# Fitting a nanobody to a single-strand binding protein

A lysine projects from a loop of the target, the Beijerinckiaceae single-strand binding protein/primosomal replication protein n, and meets CDR1, CDR2, CDR3 and the framework of the starting nanobody. All structures and binding outcomes here are computed, and none is measured.

Target: MSAVVLVSGTLFRAPERKTSKAGRSYVSTTLREREGTEARFWQVTAFSDHVIEEFLRLSEGDAIAVQGQFRAELYDSTNGPRISLSVVADHVLVLNQPKKKREPKPPDRKNSQPVRYGDPRPFDDDVSF

Starting binder: QVQLAESGGGLVQPGGSLRLSCSASGGLFRHYDYGWYRQAPGKQRELVASILPLTDDLTNYADSVKGRFTISRDNVEKRVYLEMNNLKPEDTAVYYCNAELDGVDYWGQGTQVTVSS

In silico complex, binder last:
Amino acid sequence: MSAVVLVSGTLFRAPERKTSKAGRSYVSTTLREREGTEARFWQVTAFSDHVIEEFLRLSEGDAIAVQGQFRAELYDSTNGPRISLSVVADHVLVLNQPKKKREPKPPDRKNSQPVRYGDPRPFDDDVSF
Amino acid sequence: QVQLAESGGGLVQPGGSLRLSCSASGGLFRHYDYGWYRQAPGKQRELVASILPLTDDLTNYADSVKGRFTISRDNVEKRVYLEMNNLKPEDTAVYYCNAELDGVDYWGQGTQVTVSS
Repeated sequence: MSAVVLVSGTLFRAPERKTSKAGRSYVSTTLREREGTEARFWQVTAFSDHVIEEFLRLSEGDAIAVQGQFRAELYDSTNGPRISLSVVADHVLVLNQPKKKREPKPPDRKNSQPVRYGDPRPFDDDVSF
Repeated sequence: QVQLAESGGGLVQPGGSLRLSCSASGGLFRHYDYGWYRQAPGKQRELVASILPLTDDLTNYADSVKGRFTISRDNVEKRVYLEMNNLKPEDTAVYYCNAELDGVDYWGQGTQVTVSS
């Protein structure tokens, strides 16, 4: 049994379909949670078919809320110890979109590789693989 | 990157039981797609059991071992187990622990399981 969380934010990248060893599909993405000047990044994974299908219709920048089981894990990064925040999503709710298209050219997304707490790239970016 | 080491193999009579253990160090333990593979002499390596990342209950088994083998994960000790019950001579093989993340596979050195009367 584990804690359940509800987290809202915007997708930092388009959800990605992954295939397990046994050929099962699942989805992975990163959710950016903001309050004021702070940002916190969540790794979001989903395994149930209907949640996977909902995620695969989404794009970077979409506003969503996810509900599911919370996971946290301490790991060593190049900038010292960090905490990986994860949700195994059982539910997703698409929130209203911003006032215009989601694909303006955000200058800091692709060219921004600054090391921040909870780096926005997938968890494989900051872990020692 | 994760490093894997298997233990628990050995010689057992038909009908017996063994528990294989795979210790994992480095990386984010819970985020790998873990599995046990086996390779018998003259055969291709085959997936025996797997457990999805971040979960304790989303598992898969080869048809030949369903009901007899159980994969599990200890997130505190950072170990992946294969409980093998009612062993048969055809289960004789080298068993390998595997972890995969983003298309990259990591393997242990393997542990021999021999089921012989």

That lysine is K21. Numbering is sequential along each chain, with no antibody scheme. Each step mutates the template, meaning the best design so far.

## Step 1: F29N

Problem: Characterise the binding outcome of F29N in CDR1.

Solution: Predicted binding is greatly impaired, and the template stays. Binder F29 makes a backbone hydrogen bond to target E73, which asparagine hardly reaches. Binder L28 also loses target E73 and Y75, although binder R30 gains a salt bridge to E73. The aromatic ring may help shape the loop.

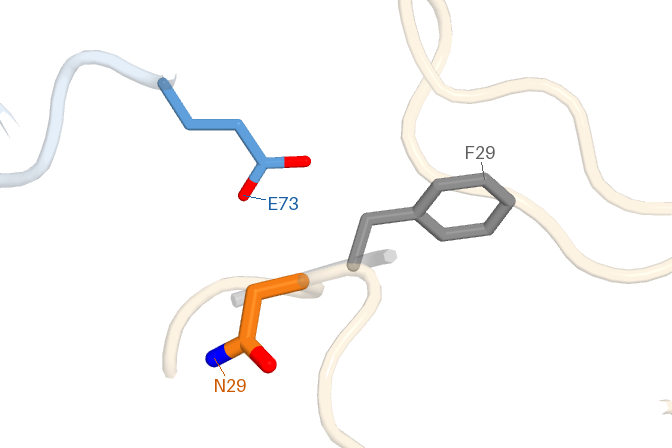
F29N beside target E73, with the old side chain gray, the new one orange and the target blue. Dashes in these pictures mark polar contacts in a single prediction; only those that persist from model to model count as bonds in the text.

## Step 2: F29K and R30K

Problem: Is binding lower or higher after F29K and R30K in CDR1?

Solution: Much lower, by prediction, so neither is kept. Binder F29 bonds to target E73 through the backbone, and binder R30 rests against target R71 and E73. The variant cannot be placed reliably, so its contacts are unknown. Losing F29 is again a plausible cause, but R30K may contribute.

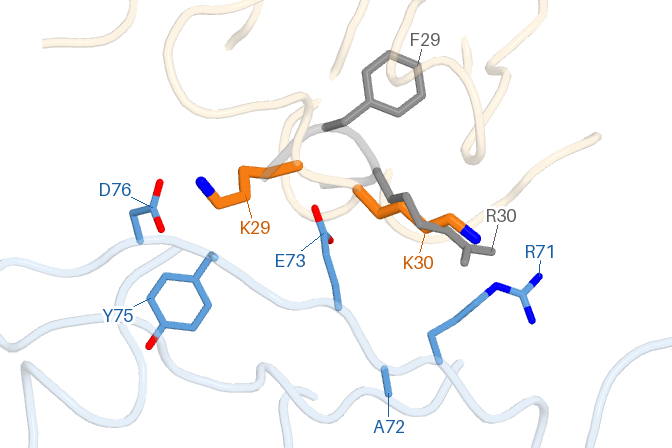
F29K and R30K near target R71, E73 and Y75.

## Step 3: L54I and Y106W

Problem: Would you expect L54I in CDR2 and Y106W in CDR3 to loosen the binder's hold?

Solution: Yes, the modelled hold loosens, and the template stands. Binder L54 touches target T45, R71 and V88, with a backbone hydrogen bond to R71. Isoleucine, which branches nearer the backbone, retains only V88. Neither residue at binder position 106 makes lasting contact, so L54I is the likelier cause, though it is not tested alone.

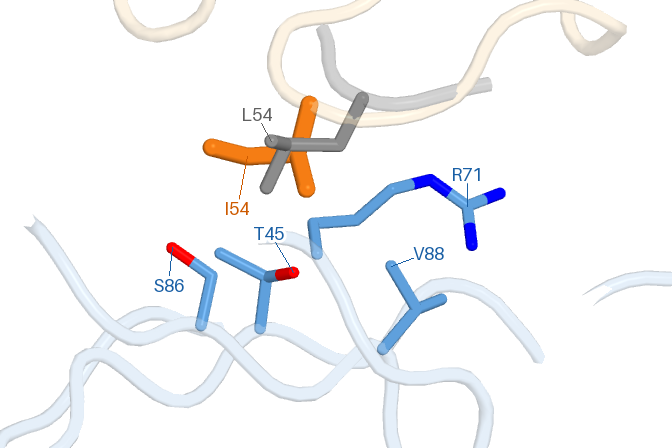
L54I among target T45, R71, S86 and V88.

## Step 4: L52Y, E100K and Y106G

Problem: Should L52Y in CDR2, combined with E100K and Y106G in CDR3, be avoided?

Solution: Yes, predicted binding drops sharply, and all are discarded. In the template, L52 lies against target R24 and F47, E100 grazes target K21, and Y106 has no stable partner. The variant has no dependable pose, so added bulk, reversed charge and a more flexible CDR3 all remain possible causes.

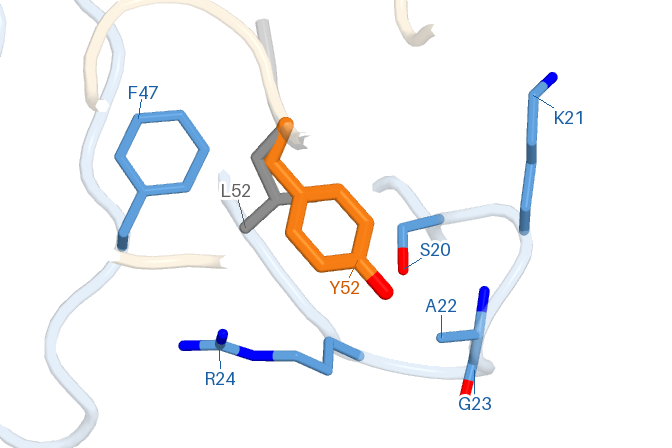
L52Y laid onto the earlier pose, near target S20, R24 and F47.

## Step 5: L54Q

Problem: State how L54Q in CDR2 alters the interaction.

Solution: It leaves the computed interaction about the same, and L54 stays. Glutamine gives up packing against target T45, R71 and V88, but preserves the backbone bond to R71 and adds a hydrogen bond to target S86. Polar contact may offset the lost packing.

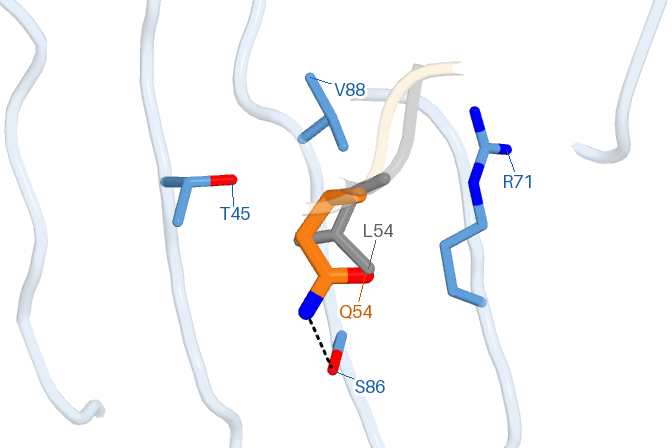
L54Q with target T45, R71, S86 and V88.

## Step 6: L101K

Problem: Before L101K goes on an order sheet, does it hurt binding?

Solution: No, it is predicted to be essentially neutral, and the template is unchanged. In CDR3, L101 leans on target F123 and F129, whereas lysine finds no lasting partner. These hydrophobic contacts with the target's tail appear dispensable.

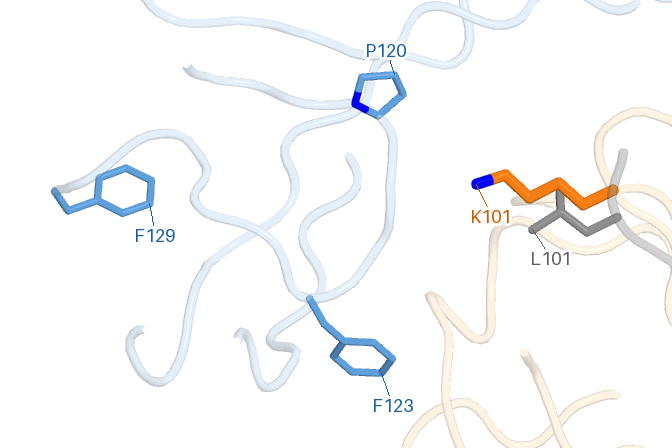
L101K near target P120, F123 and F129.

## Step 7: L101Y

Problem: Characterise the binding outcome of L101Y in CDR3.

Solution: Predicted binding is about unchanged, so L101 remains. Tyrosine keeps target F123 and trades F129 for P122, while binder D102 loses its salt bridge to target K18. This position seems to tolerate quite different side chains.

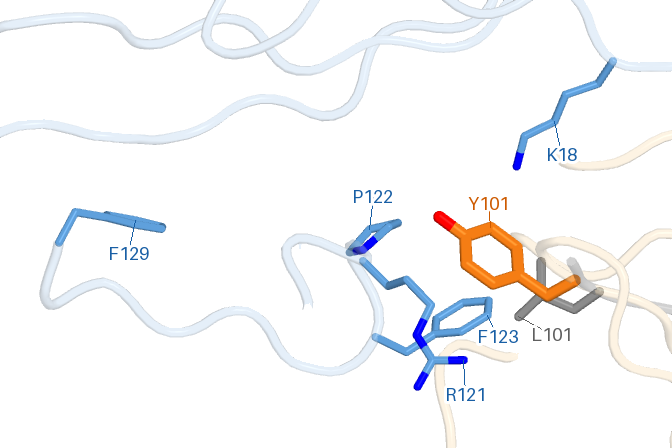
L101Y with target K18, P122, F123 and F129.

## Step 8: L52P

Problem: Is binding lower or higher after L52P in CDR2?

Solution: Higher, as modelled, and L52P enters the template. Proline keeps target F47 but releases target R24. Binder D105 gains a salt bridge to target K21, while binder D33 loses a backbone bond to that lysine and binder Y37 stops packing against it. Binder L54 exchanges target V88 for S86. A compact, rigid ring may steady CDR2 against F47.

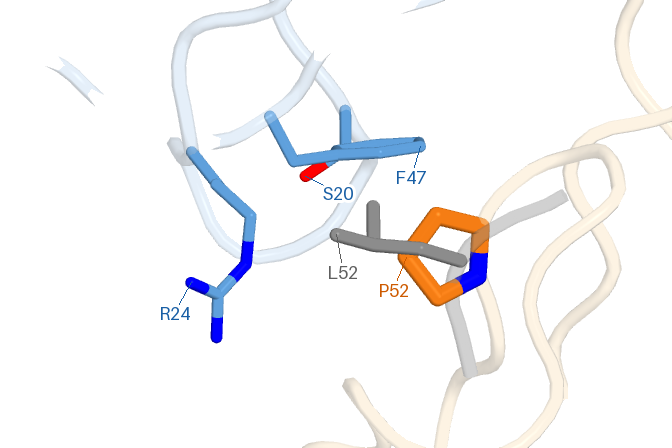
L52P beside target S20, R24 and F47.

## Step 9: L28F, P52M and L58I

Problem: Would you expect L28F in CDR1, with P52M and L58I in CDR2, to loosen the hold?

Solution: Yes, the predicted hold loosens greatly, and none is kept. Binder F28 keeps target Y75 and swaps E73 for S84. Binder M52 reaches target S20, R24 and Y26 as well as F47, but binder I58 loses F47 and only brushes R24. The salt bridge from binder D105 to target K21 also goes. Extra contacts at position 52 do not rescue the combination, and no single mutation can be blamed.

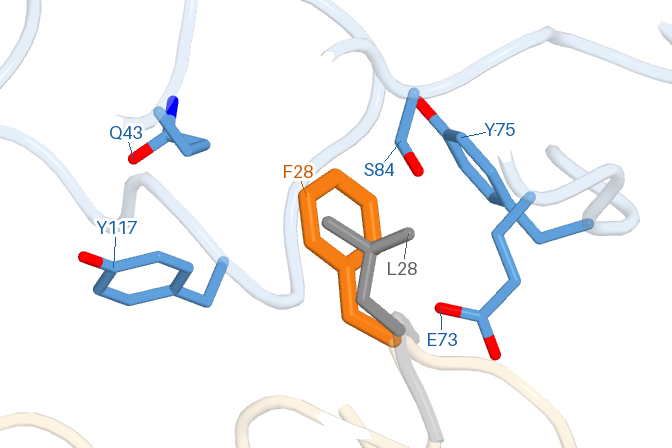
L28F near target E73, Y75 and S84, with the old binder laid onto the new pose.

## Step 10: P52D

Problem: Should P52D in CDR2 be avoided?

Solution: Yes, computed binding falls steeply, so P52 stays. Aspartate gains a hydrogen bond to target S20 and a salt bridge to target R24, but abandons F47. Binder L54 also loses target S86. The polar bonds apparently cannot replace proline's shape and nonpolar contact.

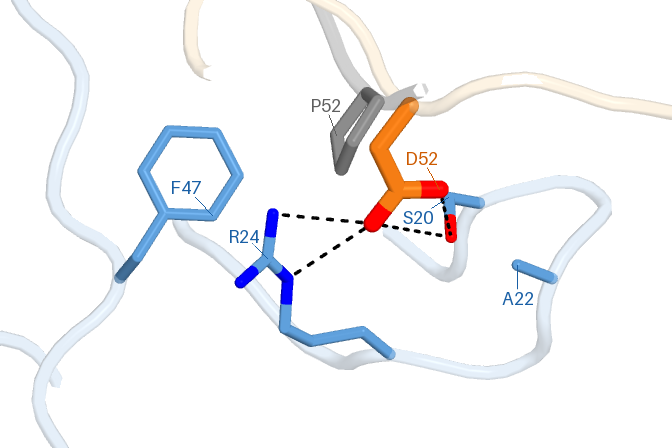
P52D among target S20, A22, R24 and F47.

## Step 11: Y34K

Problem: State how Y34K in CDR1 alters the interaction.

Solution: The modelled interaction is greatly diminished, and Y34 is retained. Both side chains merely skim target K21, and binder D33 and Y37 even regain contacts with it, so the contacts do not explain the result. Tyrosine may support the binder's own fold.

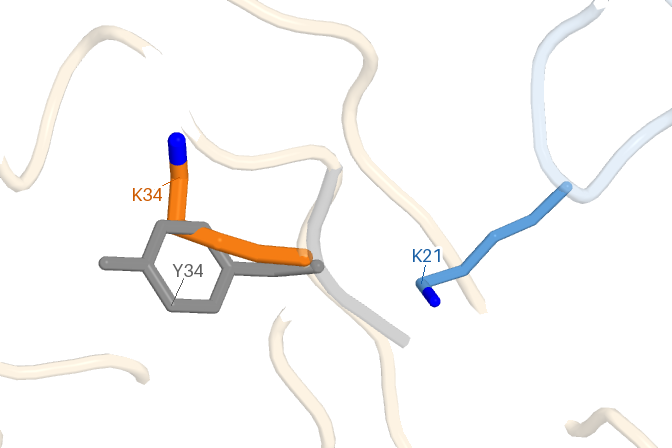
Y34K beside target K21.

## Step 12: Y34K, P53E and L58F

Problem: Before ordering Y34K in CDR1 with P53E and L58F in CDR2, do they hurt binding?

Solution: Yes, predicted binding suffers badly, and the template stands. Binder P53 normally sits against target Y26, and binder L58 against target R24 and F47, but the variant yields no trustworthy pose. Since Y34K is very damaging alone, the other mutations cannot be judged separately.

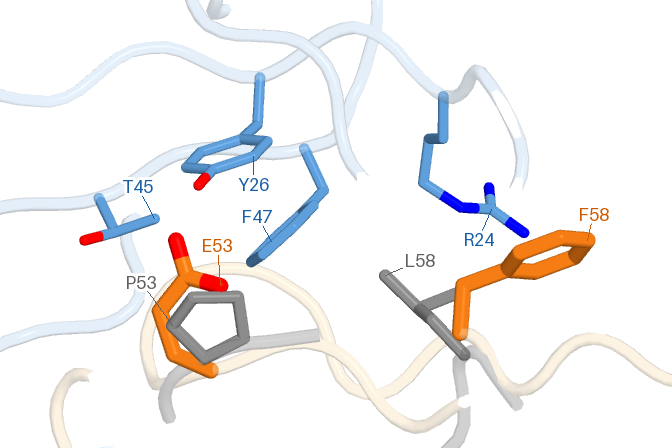
P53E and L58F laid onto the earlier pose, near target R24, Y26 and F47.

## Step 13: L58K

Problem: Characterise the binding outcome of L58K in CDR2.

Solution: Expected binding is severely impaired, so L58 stays. Both leucine and lysine touch target R24 and F47, so lost contacts are no explanation. A positive charge probably sits poorly beside the arginine, where a nonpolar side chain fits comfortably.

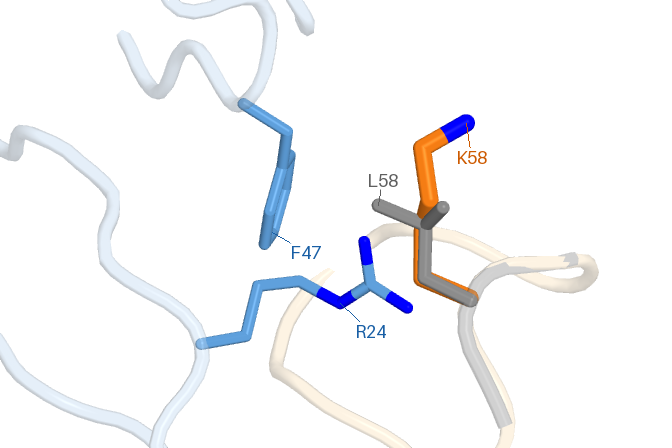
L58K beside target R24 and F47, with the old binder laid onto the new pose.

## Step 14: R30L, H31R and D33E

Problem: Is binding lower or higher after R30L, H31R and D33E in CDR1?

Solution: Higher, by prediction, and all three join the template. Binder L30 preserves packing against target R71 and E73 and the backbone bond to E73, while removing a positive charge beside R71. Binder R31 keeps target Q43 and S84 but loses histidine's hydrogen bond to S86. Binder E33 holds target S20 and K21 as aspartate does.

Elsewhere, binder Y37 gains a hydrogen bond to K21, and binder L54 regains target V88. Relief of charge repulsion is a plausible reason for the gain, but no variant isolates it.

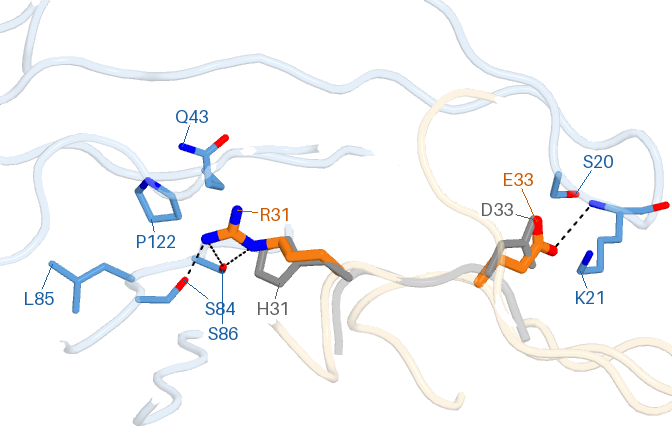
H31R and D33E with target S20, K21, Q43, S84 and S86.

## Step 15: L54Y and D57T

Problem: Would you expect L54Y and D57T in CDR2 to loosen the hold?

Solution: No, the predicted hold tightens, and both are kept. Binder Y54 retains target T45, S86 and the backbone bond to R71, while giving up packing against R71 and V88. Binder position 57 has no persistent contact before or after.

The pose shifts, and binder D56 forms a salt bridge with target R71, although binder R73 brings a like charge close to it. Binder L28 loses target E73, and binder R31 loses target Q43. The new bridge may drive the gain, which cannot be assigned to either mutation alone.

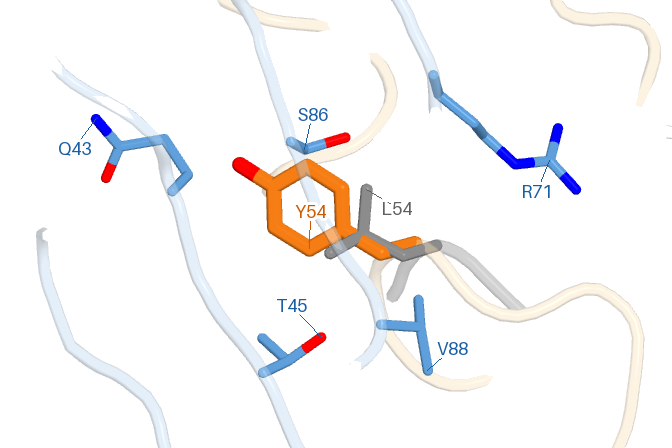
L54Y among target T45, R71, S86 and V88.

## What this target wants

The best design carries R30L, H31R, D33E, L52P, L54Y and D57T, and its predicted binding is far better than that of the starting binder.

Final binder: QVQLAESGGGLVQPGGSLRLSCSASGGLFLRYEYGWYRQAPGKQRELVASIPPYTDTLTNYADSVKGRFTISRDNVEKRVYLEMNNLKPEDTAVYYCNAELDGVDYWGQGTQVTVSS

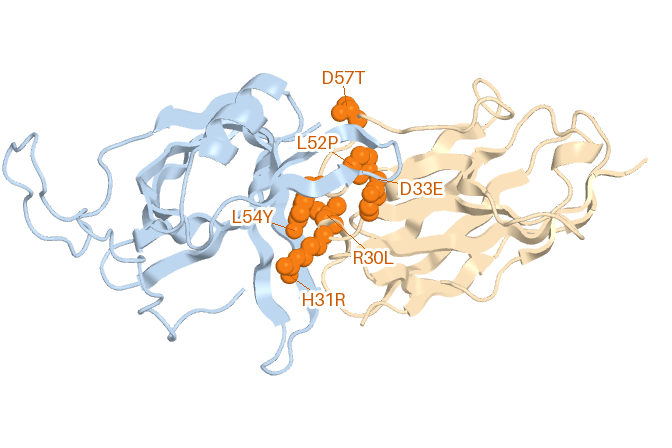
The final complex, with the target pale blue, the binder pale orange and side chains that differ from the start as orange spheres.

The predictions favor polar and acidic partners around target K21: binder E33, Y37 and N98 supply hydrogen bonds, and D105 a salt bridge. Against target R24, Y26 and F47, they favor nonpolar CDR2 residues, with prolines at 52 and 53 and leucine at 58.

Along target R71 and E73, the favored design makes backbone hydrogen bonds through F29, L30 and Y54, with salt bridges from binder D56 to R71 and binder K78 to E73. Binder position 54 accommodates leucine, glutamine or tyrosine, all of which keep the backbone bond, while position 101 appears to matter little.

The predictions argue against replacing binder F29 with asparagine, putting lysine at 34 or 58, or putting aspartate at 52, even though that aspartate gains a salt bridge.